Scientist: The target is a YlxP-like protein from the Terrabacteria group: MIVAACMVTLRLPGIRSLKEKRSIVKSLLGRMRNRFNVSVTEVDAHDNHGRAVIGIACVSGSGDYVEGQIQAVLRWIEEERPDLEILAADIELL

The starting binder is a nanobody: EVQLVESGGGVVQPGGSLRLSCAASGFPFRFNRMYWYRQAAGIERELIASISYSGKTNYVDSVKGRFTISRDNSENTMYLQMNSLRAEDTGLYYCATYPSVSPDENLVWGQGTLVTVSS

The predicted pose of the binder on its target:
């Protein structure tokens, strides 16, 4: 059993309120859960309307493909919301 | 330890070209957005270009069409190809990044490489 954990920091350019940020993040996470077999939530920066830190976890029983799942999620974010910027990501196998 | 080391600066004539390099270590370069800043004498550092983890680029209007940012994840290196250089491009050029996912992280950058455009 291999568990991949990822933290990703997003920048939200042009967002001017926490209400707007929370709507965007909630929508993004909901669509992510529907599309990928991952556990996902906002894990930090809840009071910062310009940034969001997202935690993503997945498990695989089939070898070294868990990183590929995380990379597919990151690509999907850029495709779905090209206005958001991925600043940094940290992927760890557990 | 996070390190960013710029190189490739020098003296060139107007209209000339230079290629800058930024060698990176101490963080997961492959997944980080990377930035080029420049600083003219007496002026604050300004962002001029950025490149995402997947290779998507952004430029400020003053360099668009003349400068090309690129990255080589296998070498942990970012580049800035500068063409059609002008006297106003003179300054100290820094590469920069947010090296961790911490929401309170400030940009980290190197010591810079000097570009002088003069006849």
């Amino acid at each position: 059993m291999i568990v991949a954990a990822c933290m990703v920091t997003l920048r939200l350019p042009g967002i001017r309120s926490l209400k707007e940020k929370r709507s965007i993040v909630k929508s993004l996470l909901g669509r992510m859960r529907n599309r990928f077999n991952v556990s996902v939530t906002e894990v930090d920066a809840h009071d910062n309307h310009g940034r969001a830190v997202i935690g993503i976890a997945c498990v695989s029983g089939s070898g070294d493909y868990v990183e590929g799942q995380i990379q597919a999620v990151l690509r999907w974010i850029e495709e779905e919301r090209p206005d958001l910027e991925i600043l940094a990501a940290d992927i760890e196998l557990l | 330890e996070v390190q960013l080391v710029e190189s490739g600066g020098g003296v060139v004539q107007p209209g000339g070209s230079l290629r800058l390099s930024c060698a990176a270590s101490g963080f997961p370069f492959r997944f980080n957005r990377m930035y080029w800043y420049r600083q003219a004498a007496g002026i604050e550092r300004e962002l001029i270009a950025s490149i995402s983890y997947s290779g998507k680029t952004n430029y400020v209007d003053s360099v668009k069409g003349r400068f090309t940012i690129s990255r080589d994840n296998s070498e942990n290196t970012m580049y800035l190809q500068m063409n059609s250089l002008r006297a106003e491009d003179t300054g100290l050029y820094y590469c920069a990044t947010y090296p961790s996912v911490s929401p309170d992280e400030n940009l980290v950058w190197g010591q810079g490489t000097l570009v002088t455009v003069s006849s």

Where do they meet?

Colleague: All structures and outcomes here are computed, with no experimental check. The site spans a helical face of the target, including Glu67, Leu74 and Glu78, and neighbouring strands. Numbering each chain sequentially, without an antibody scheme, binder Phe31 and Arg33 in CDR1 form backbone hydrogen bonds with target Ala89 and Leu87. CDR2 meets the helical face, while CDR3 reaches target Met7, Thr9 and Val53.

Scientist: What does V101L/P103H do in the binder's CDR3?

Colleague: Predicted binding is reduced, so the start remains the running best. There, binder Val101 rests against target Met7, Ala88 and Ala89, and binder Pro103 against target Asp44, Ala45 and Val53. Larger side chains may fit poorly, but this design cannot be placed reliably, so its contacts are unknown.

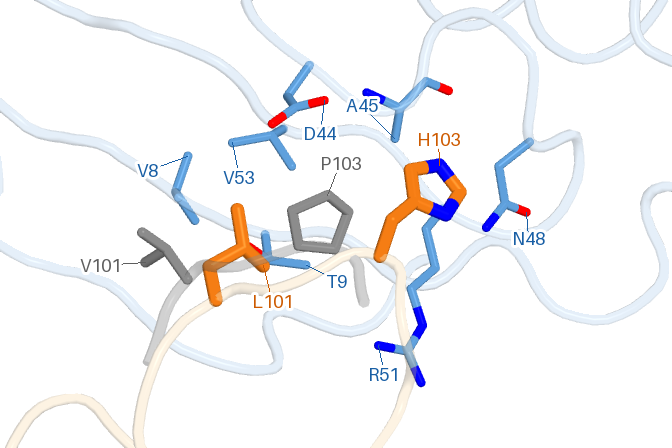
V101L/P103H laid onto the earlier pose near target Thr9, Asp44 and Val53, with old side chains gray, new ones orange and target residues blue. Each close-up shows one of several predicted models, with close polar atoms joined by dashes; some don't hold up in repeat predictions, and the text doesn't count them.

Scientist: And Y53G/P103R?

Colleague: This pair also reduces predicted binding. Binder Tyr53 in CDR2 lies against target Leu74, Glu78 and Ile86. Glycine removes that ring, while arginine puts a long, charged chain in place of compact Pro103. Either could matter, but the new pose is too uncertain to tell.

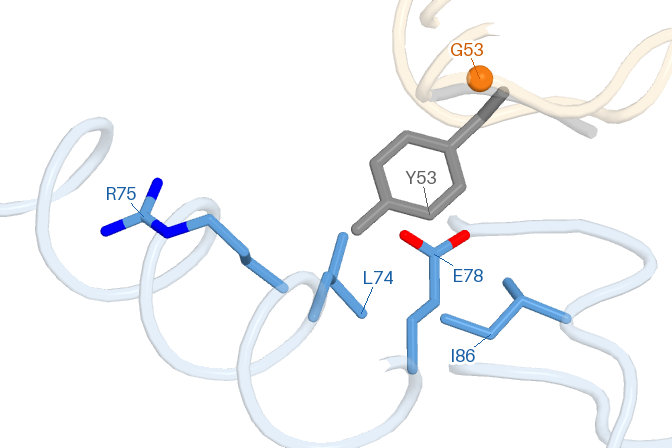
Y53G beside target Leu74, Arg75, Glu78 and Ile86.

Scientist: How does R33L/K56R fare?

Colleague: Predicted binding is improved, and this becomes the running best. Binder Leu33 keeps arginine's contacts with target Glu85 and Leu87, including the backbone bond. In CDR2, Lys56 only grazes target Glu78, whereas Arg56 hydrogen-bonds to its backbone. Arginine's reach may help, though the two replacements are not separated.

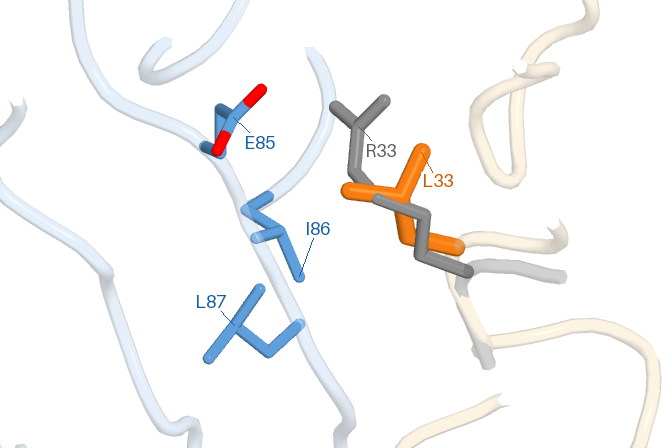
R33L with target Glu85, Ile86 and Leu87.

Scientist: What about adding F29S/S54F?

Colleague: Predicted binding is greatly improved, and both replacements carry forward. Binder position 54 trades a hydrogen bond to target Glu78 for packing against Leu74, Arg75 and Glu78, whose side-chain carbons plausibly suit a broad ring. Binder Ser29 brushes target Ala88 to Asp90, where Phe29 has no lasting contact. Binder Arg30 gains a backbone bond to target Ala89, although binder Tyr53 and Asn32 lose target Leu74 and Ala88, respectively. Either replacement may contribute.

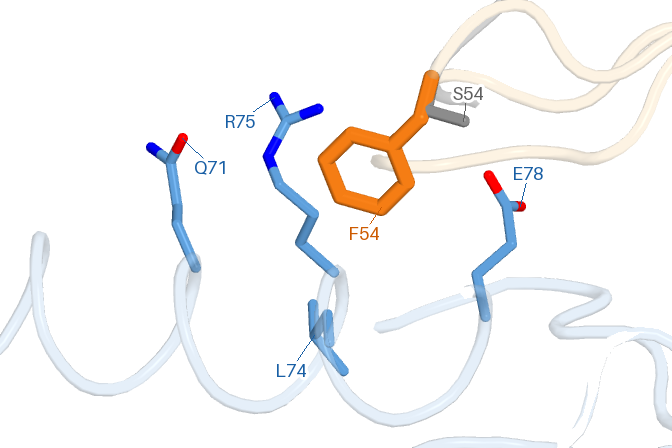
S54F with target Gln71, Leu74, Arg75 and Glu78.

Scientist: What happens with L33W/V101S?

Colleague: It greatly reduces predicted binding. With tryptophan at binder position 33, the backbone bond moves from target Leu87 to Ile86, suggesting disturbed strand pairing. Binder Ser101 hydrogen-bonds to target Thr9 and Asp90 but gives up valine's packing against Met7 and Val8. Polar contacts may be poor compensation for that nonpolar cover.

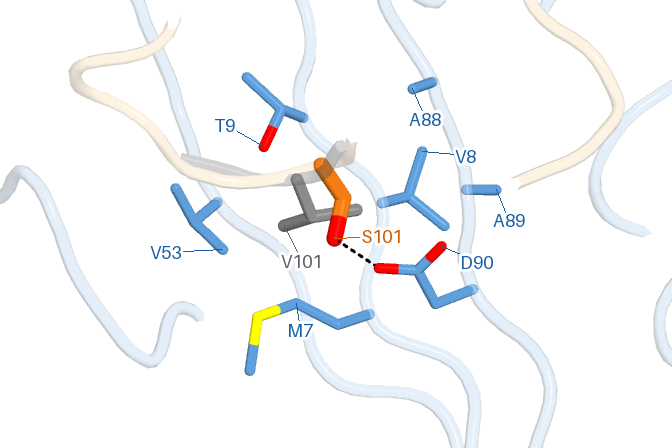
V101S among target Met7, Val8, Thr9 and Asp90.

Scientist: And F31I/V101P?

Colleague: Predicted binding is essentially unchanged, so the running best stays. Binder Ile31 retains phenylalanine's contacts with target Leu74, Ala89 and Ile91, though not Gln71, and binder Pro101 covers the same residues as valine. Both seem to preserve the nonpolar fit. Binder Arg30 loses its salt bridge to target Glu67, with no net cost as other contacts shift.

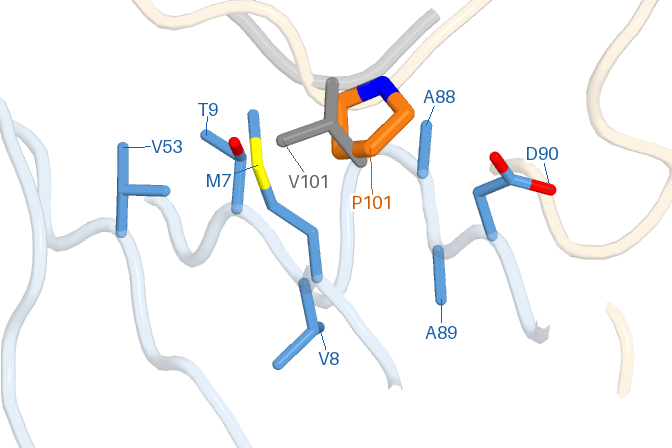
V101P among target Met7, Val8, Ala88 and Ala89.

Scientist: What does P28T do alone?

Colleague: It leaves predicted binding about the same and is not kept. Proline and threonine at this CDR1 position both merely skim target Asp90, so there seems little to gain or lose.

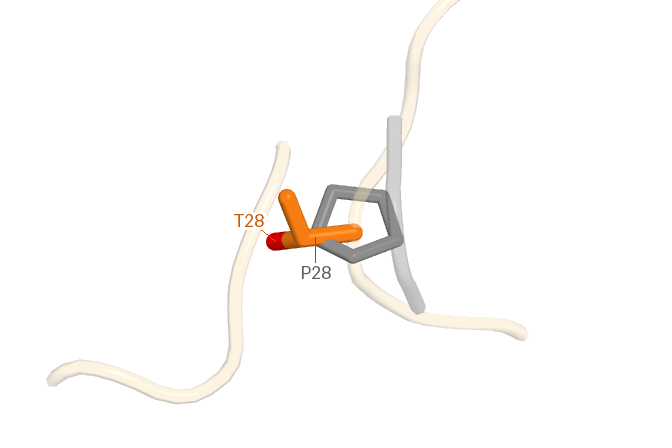
P28T, with no target residue near enough to draw.

Scientist: And P28T/Y98L?

Colleague: Here predicted binding is reduced. Since P28T alone is neutral, the CDR3 replacement is the likely cause. Binder Leu98 still touches target Leu87 but, lacking a hydroxyl, loses tyrosine's hydrogen bond to target Arg11. Binder Pro103 also loses contact with target Asp44.

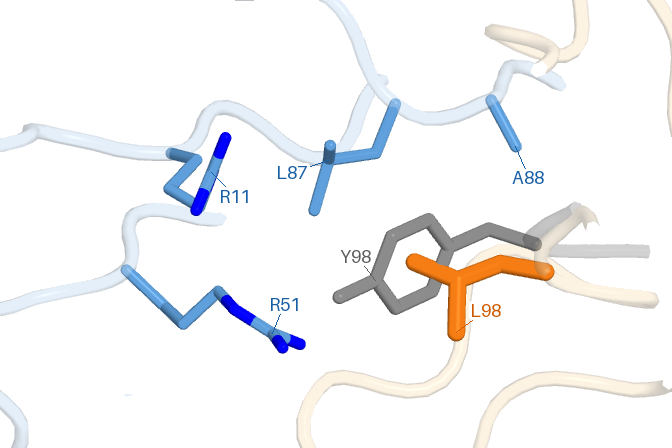
Y98L near target Arg11, Arg51 and Leu87.

Scientist: How does F54L/S102V compare?

Colleague: Predicted binding is sharply reduced. Binder Leu54 keeps target Arg75 and Glu78 but misses Leu74, which phenylalanine reaches. In CDR3, Ser102 has a backbone hydrogen bond to target Thr9, while Val102 makes no persistent contact. Either loss could account for the drop.

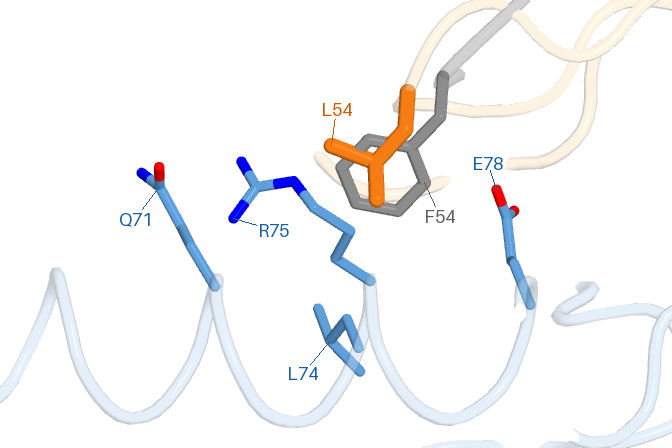
F54L facing target Leu74, Arg75 and Glu78.

Scientist: What comes of R30Y/V101W?

Colleague: The design has reduced predicted binding. Binder Tyr30 loses arginine's salt bridge to target Glu67 and its backbone bond to Ala89. Binder Trp101 leaves target Ala88 and Ala89 for Asp44 and Val53, and binder Pro103 loses its own contact with that aspartate. The large ring may be crowding its neighbour.

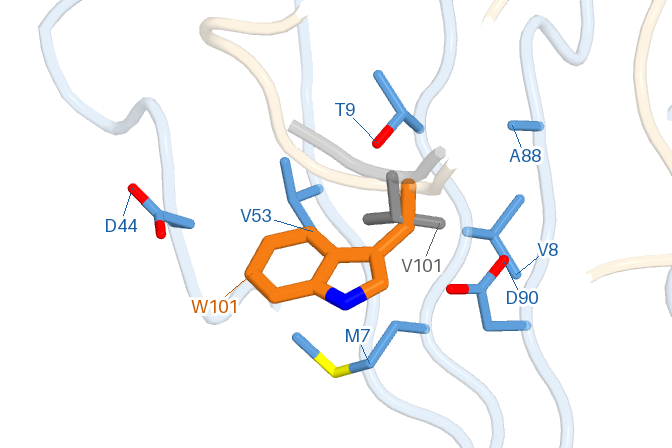
V101W among target Met7, Asp44, Val53 and Asp90.

Scientist: What about L33Q?

Colleague: Predicted binding is improved, and Gln33 joins the running best. It keeps leucine's packing against target Glu85 and Leu87 and the backbone bond to Leu87, while adding a hydrogen bond to Glu85. As the only replacement, it earns the credit, probably because its amide can donate to the carboxylate without upsetting strand pairing.

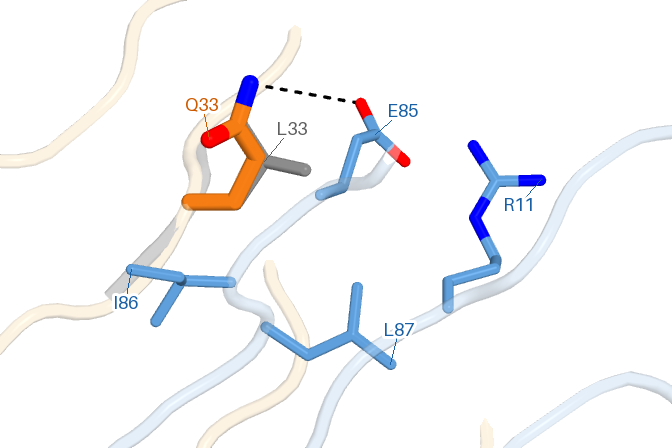
L33Q with target Arg11, Glu85, Ile86 and Leu87.

Scientist: And R30Y/N32W on that design?

Colleague: That reduces predicted binding. Binder Trp32 settles against target Leu74, Ile86, Ala88 and Ala89, where asparagine has only glancing contacts. Binder Tyr30, however, exchanges the bonds to target Glu67 and Ala89 for packing against Ile91. The added packing may not repay those losses, or the tryptophan itself may fit badly.

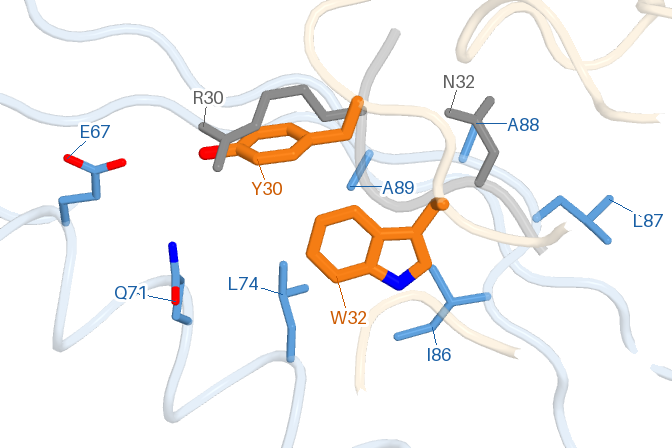
R30Y/N32W near target Glu67, Leu74, Ile86 and Ala89.

Scientist: How about R30H/F54I?

Colleague: Predicted binding is greatly reduced. Binder His30 makes no stable contact, forfeiting arginine's bonds to target Glu67 and Ala89. Binder Ile54, like leucine there, touches target Arg75 and Glu78 but not Leu74. That is consistent with a need for the ring's reach, although position 30 may share the blame.

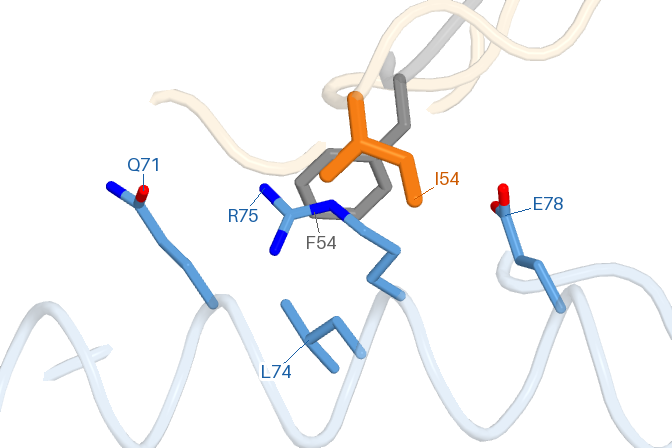
F54I facing target Leu74, Arg75 and Glu78.

Scientist: What does P28M/R56P give?

Colleague: There is no appreciable change in predicted binding, and neither replacement is kept. Binder Met28 loses a faint contact with target Asp90. In the running best, binder Arg56 lies against target Glu78 and Pro82 and hydrogen-bonds to the latter's backbone, whereas Pro56 only brushes that glutamate. The contacts do not clearly explain why this is tolerated.

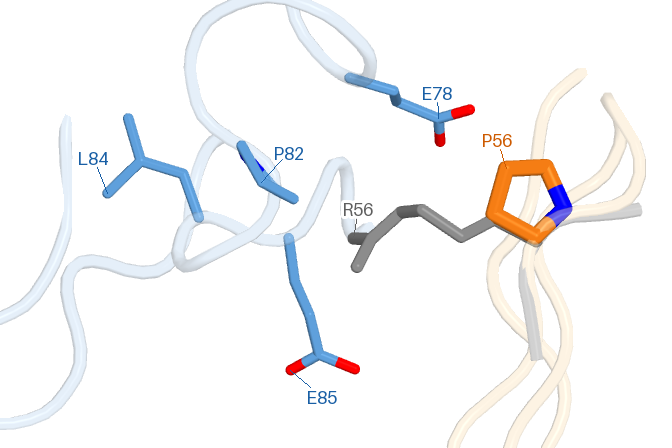
R56P near target Glu78, Pro82, Leu84 and Glu85.

Scientist: And P103D/D104E?

Colleague: With these, predicted binding is reduced. Binder Asp103 keeps the backbone hydrogen bond to target Arg51 but loses proline's packing against Val53, and binder Glu104 loses aspartate's light touch on target Arg51. Neither acid forms a salt bridge there. Proline's nonpolar ring or its rigidity may be what is missed.

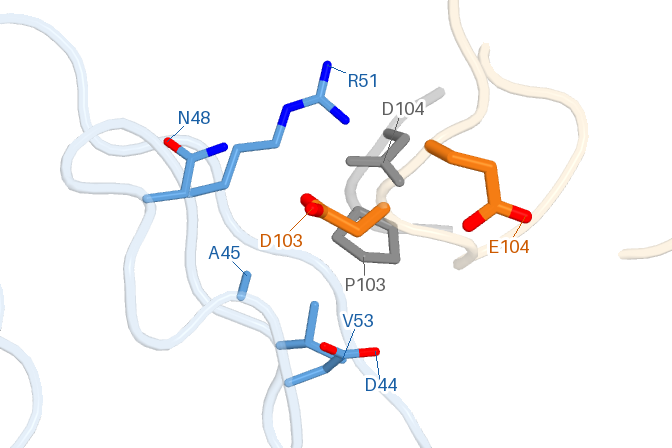
P103D/D104E beside target Asp44, Arg51 and Val53.

Scientist: What is the effect of F31V/V101Y?

Colleague: It reduces predicted binding. Binder Val31 keeps target Leu74 and Ala89 and gains a backbone bond to the latter, but lacks phenylalanine's contacts with Gln71 and Ile91. Binder Tyr101, much like tryptophan, leaves target Ala88 and Ala89 and reaches Val53. One side chain may be too small, the other too large, or both.

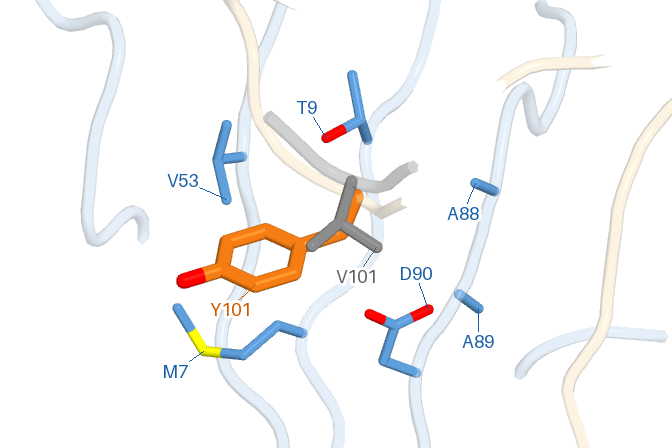
V101Y among target Met7, Val53, Ala88 and Ala89.

Scientist: And S29P/R30G?

Colleague: Predicted binding is reduced. Binder Pro29 loses serine's hydrogen bond to target Asp90, and binder Gly30 loses arginine's bonds to target Glu67 and Ala89. Binder Phe31 picks up a backbone bond to that alanine, apparently without making up the difference.

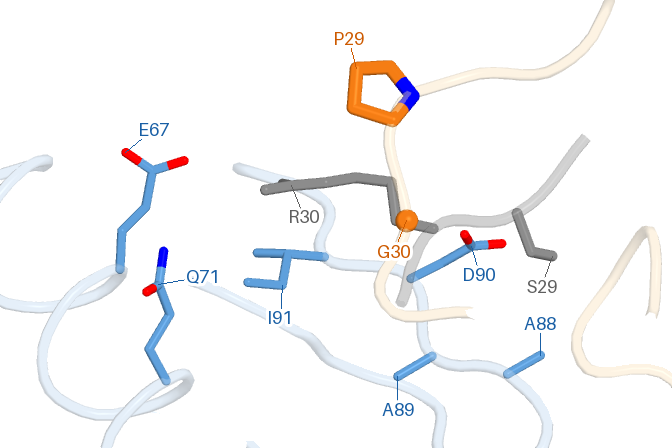
S29P/R30G near target Glu67, Ala89 and Asp90.

Scientist: Which design is best overall?

Colleague: The one carrying F29S/R33Q/S54F/K56R relative to the start. Its predicted binding is greatly improved, and its interface is modelled with confidence. Its sequence is: EVQLVESGGGVVQPGGSLRLSCAASGFPSRFNQMYWYRQAAGIERELIASISYFGRTNYVDSVKGRFTISRDNSENTMYLQMNSLRAEDTGLYYCATYPSVSPDENLVWGQGTLVTVSS

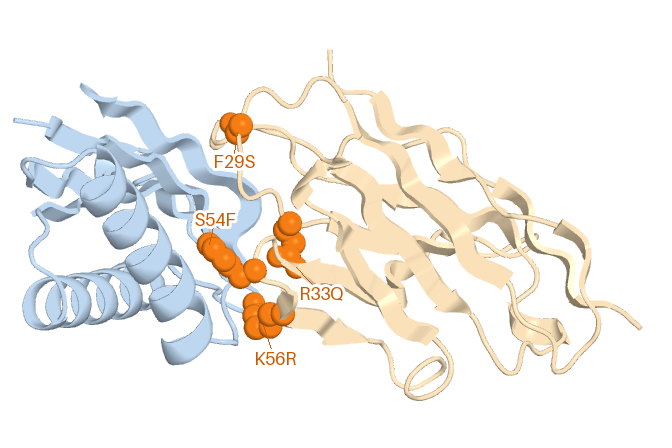
The whole final complex, with the target pale blue, the binder pale orange and side chains that differ from the start as orange spheres.

Scientist: So what does this target want from a binder?

Colleague: The predictions favor a CDR1 whose backbone pairs with target Leu87 and Ala89. Along it, they favor Gln33 donating a hydrogen bond to target Glu85, Ser29 bonding to target Asp90, and a hydrophobic residue at binder position 31 long enough to reach target Ile91. Every design replacing binder Arg30 has reduced predicted binding, though its salt bridge alone seems dispensable.

Against the helical face, they favor binder Phe54, whose ring reaches target Leu74. In CDR3, they favor Tyr98, a compact nonpolar residue such as valine or proline at 101, and Pro103 against target Val53. Binder positions 28 and 56 appear more forgiving.

They disfavor leucine or isoleucine at binder position 54, tryptophan at 33, serine or large aromatics at 101, and bulky or charged residues at 103. Most of these preferences are inferred from paired replacements, so the clearest evidence for individual residues is for Gln33 and Tyr98.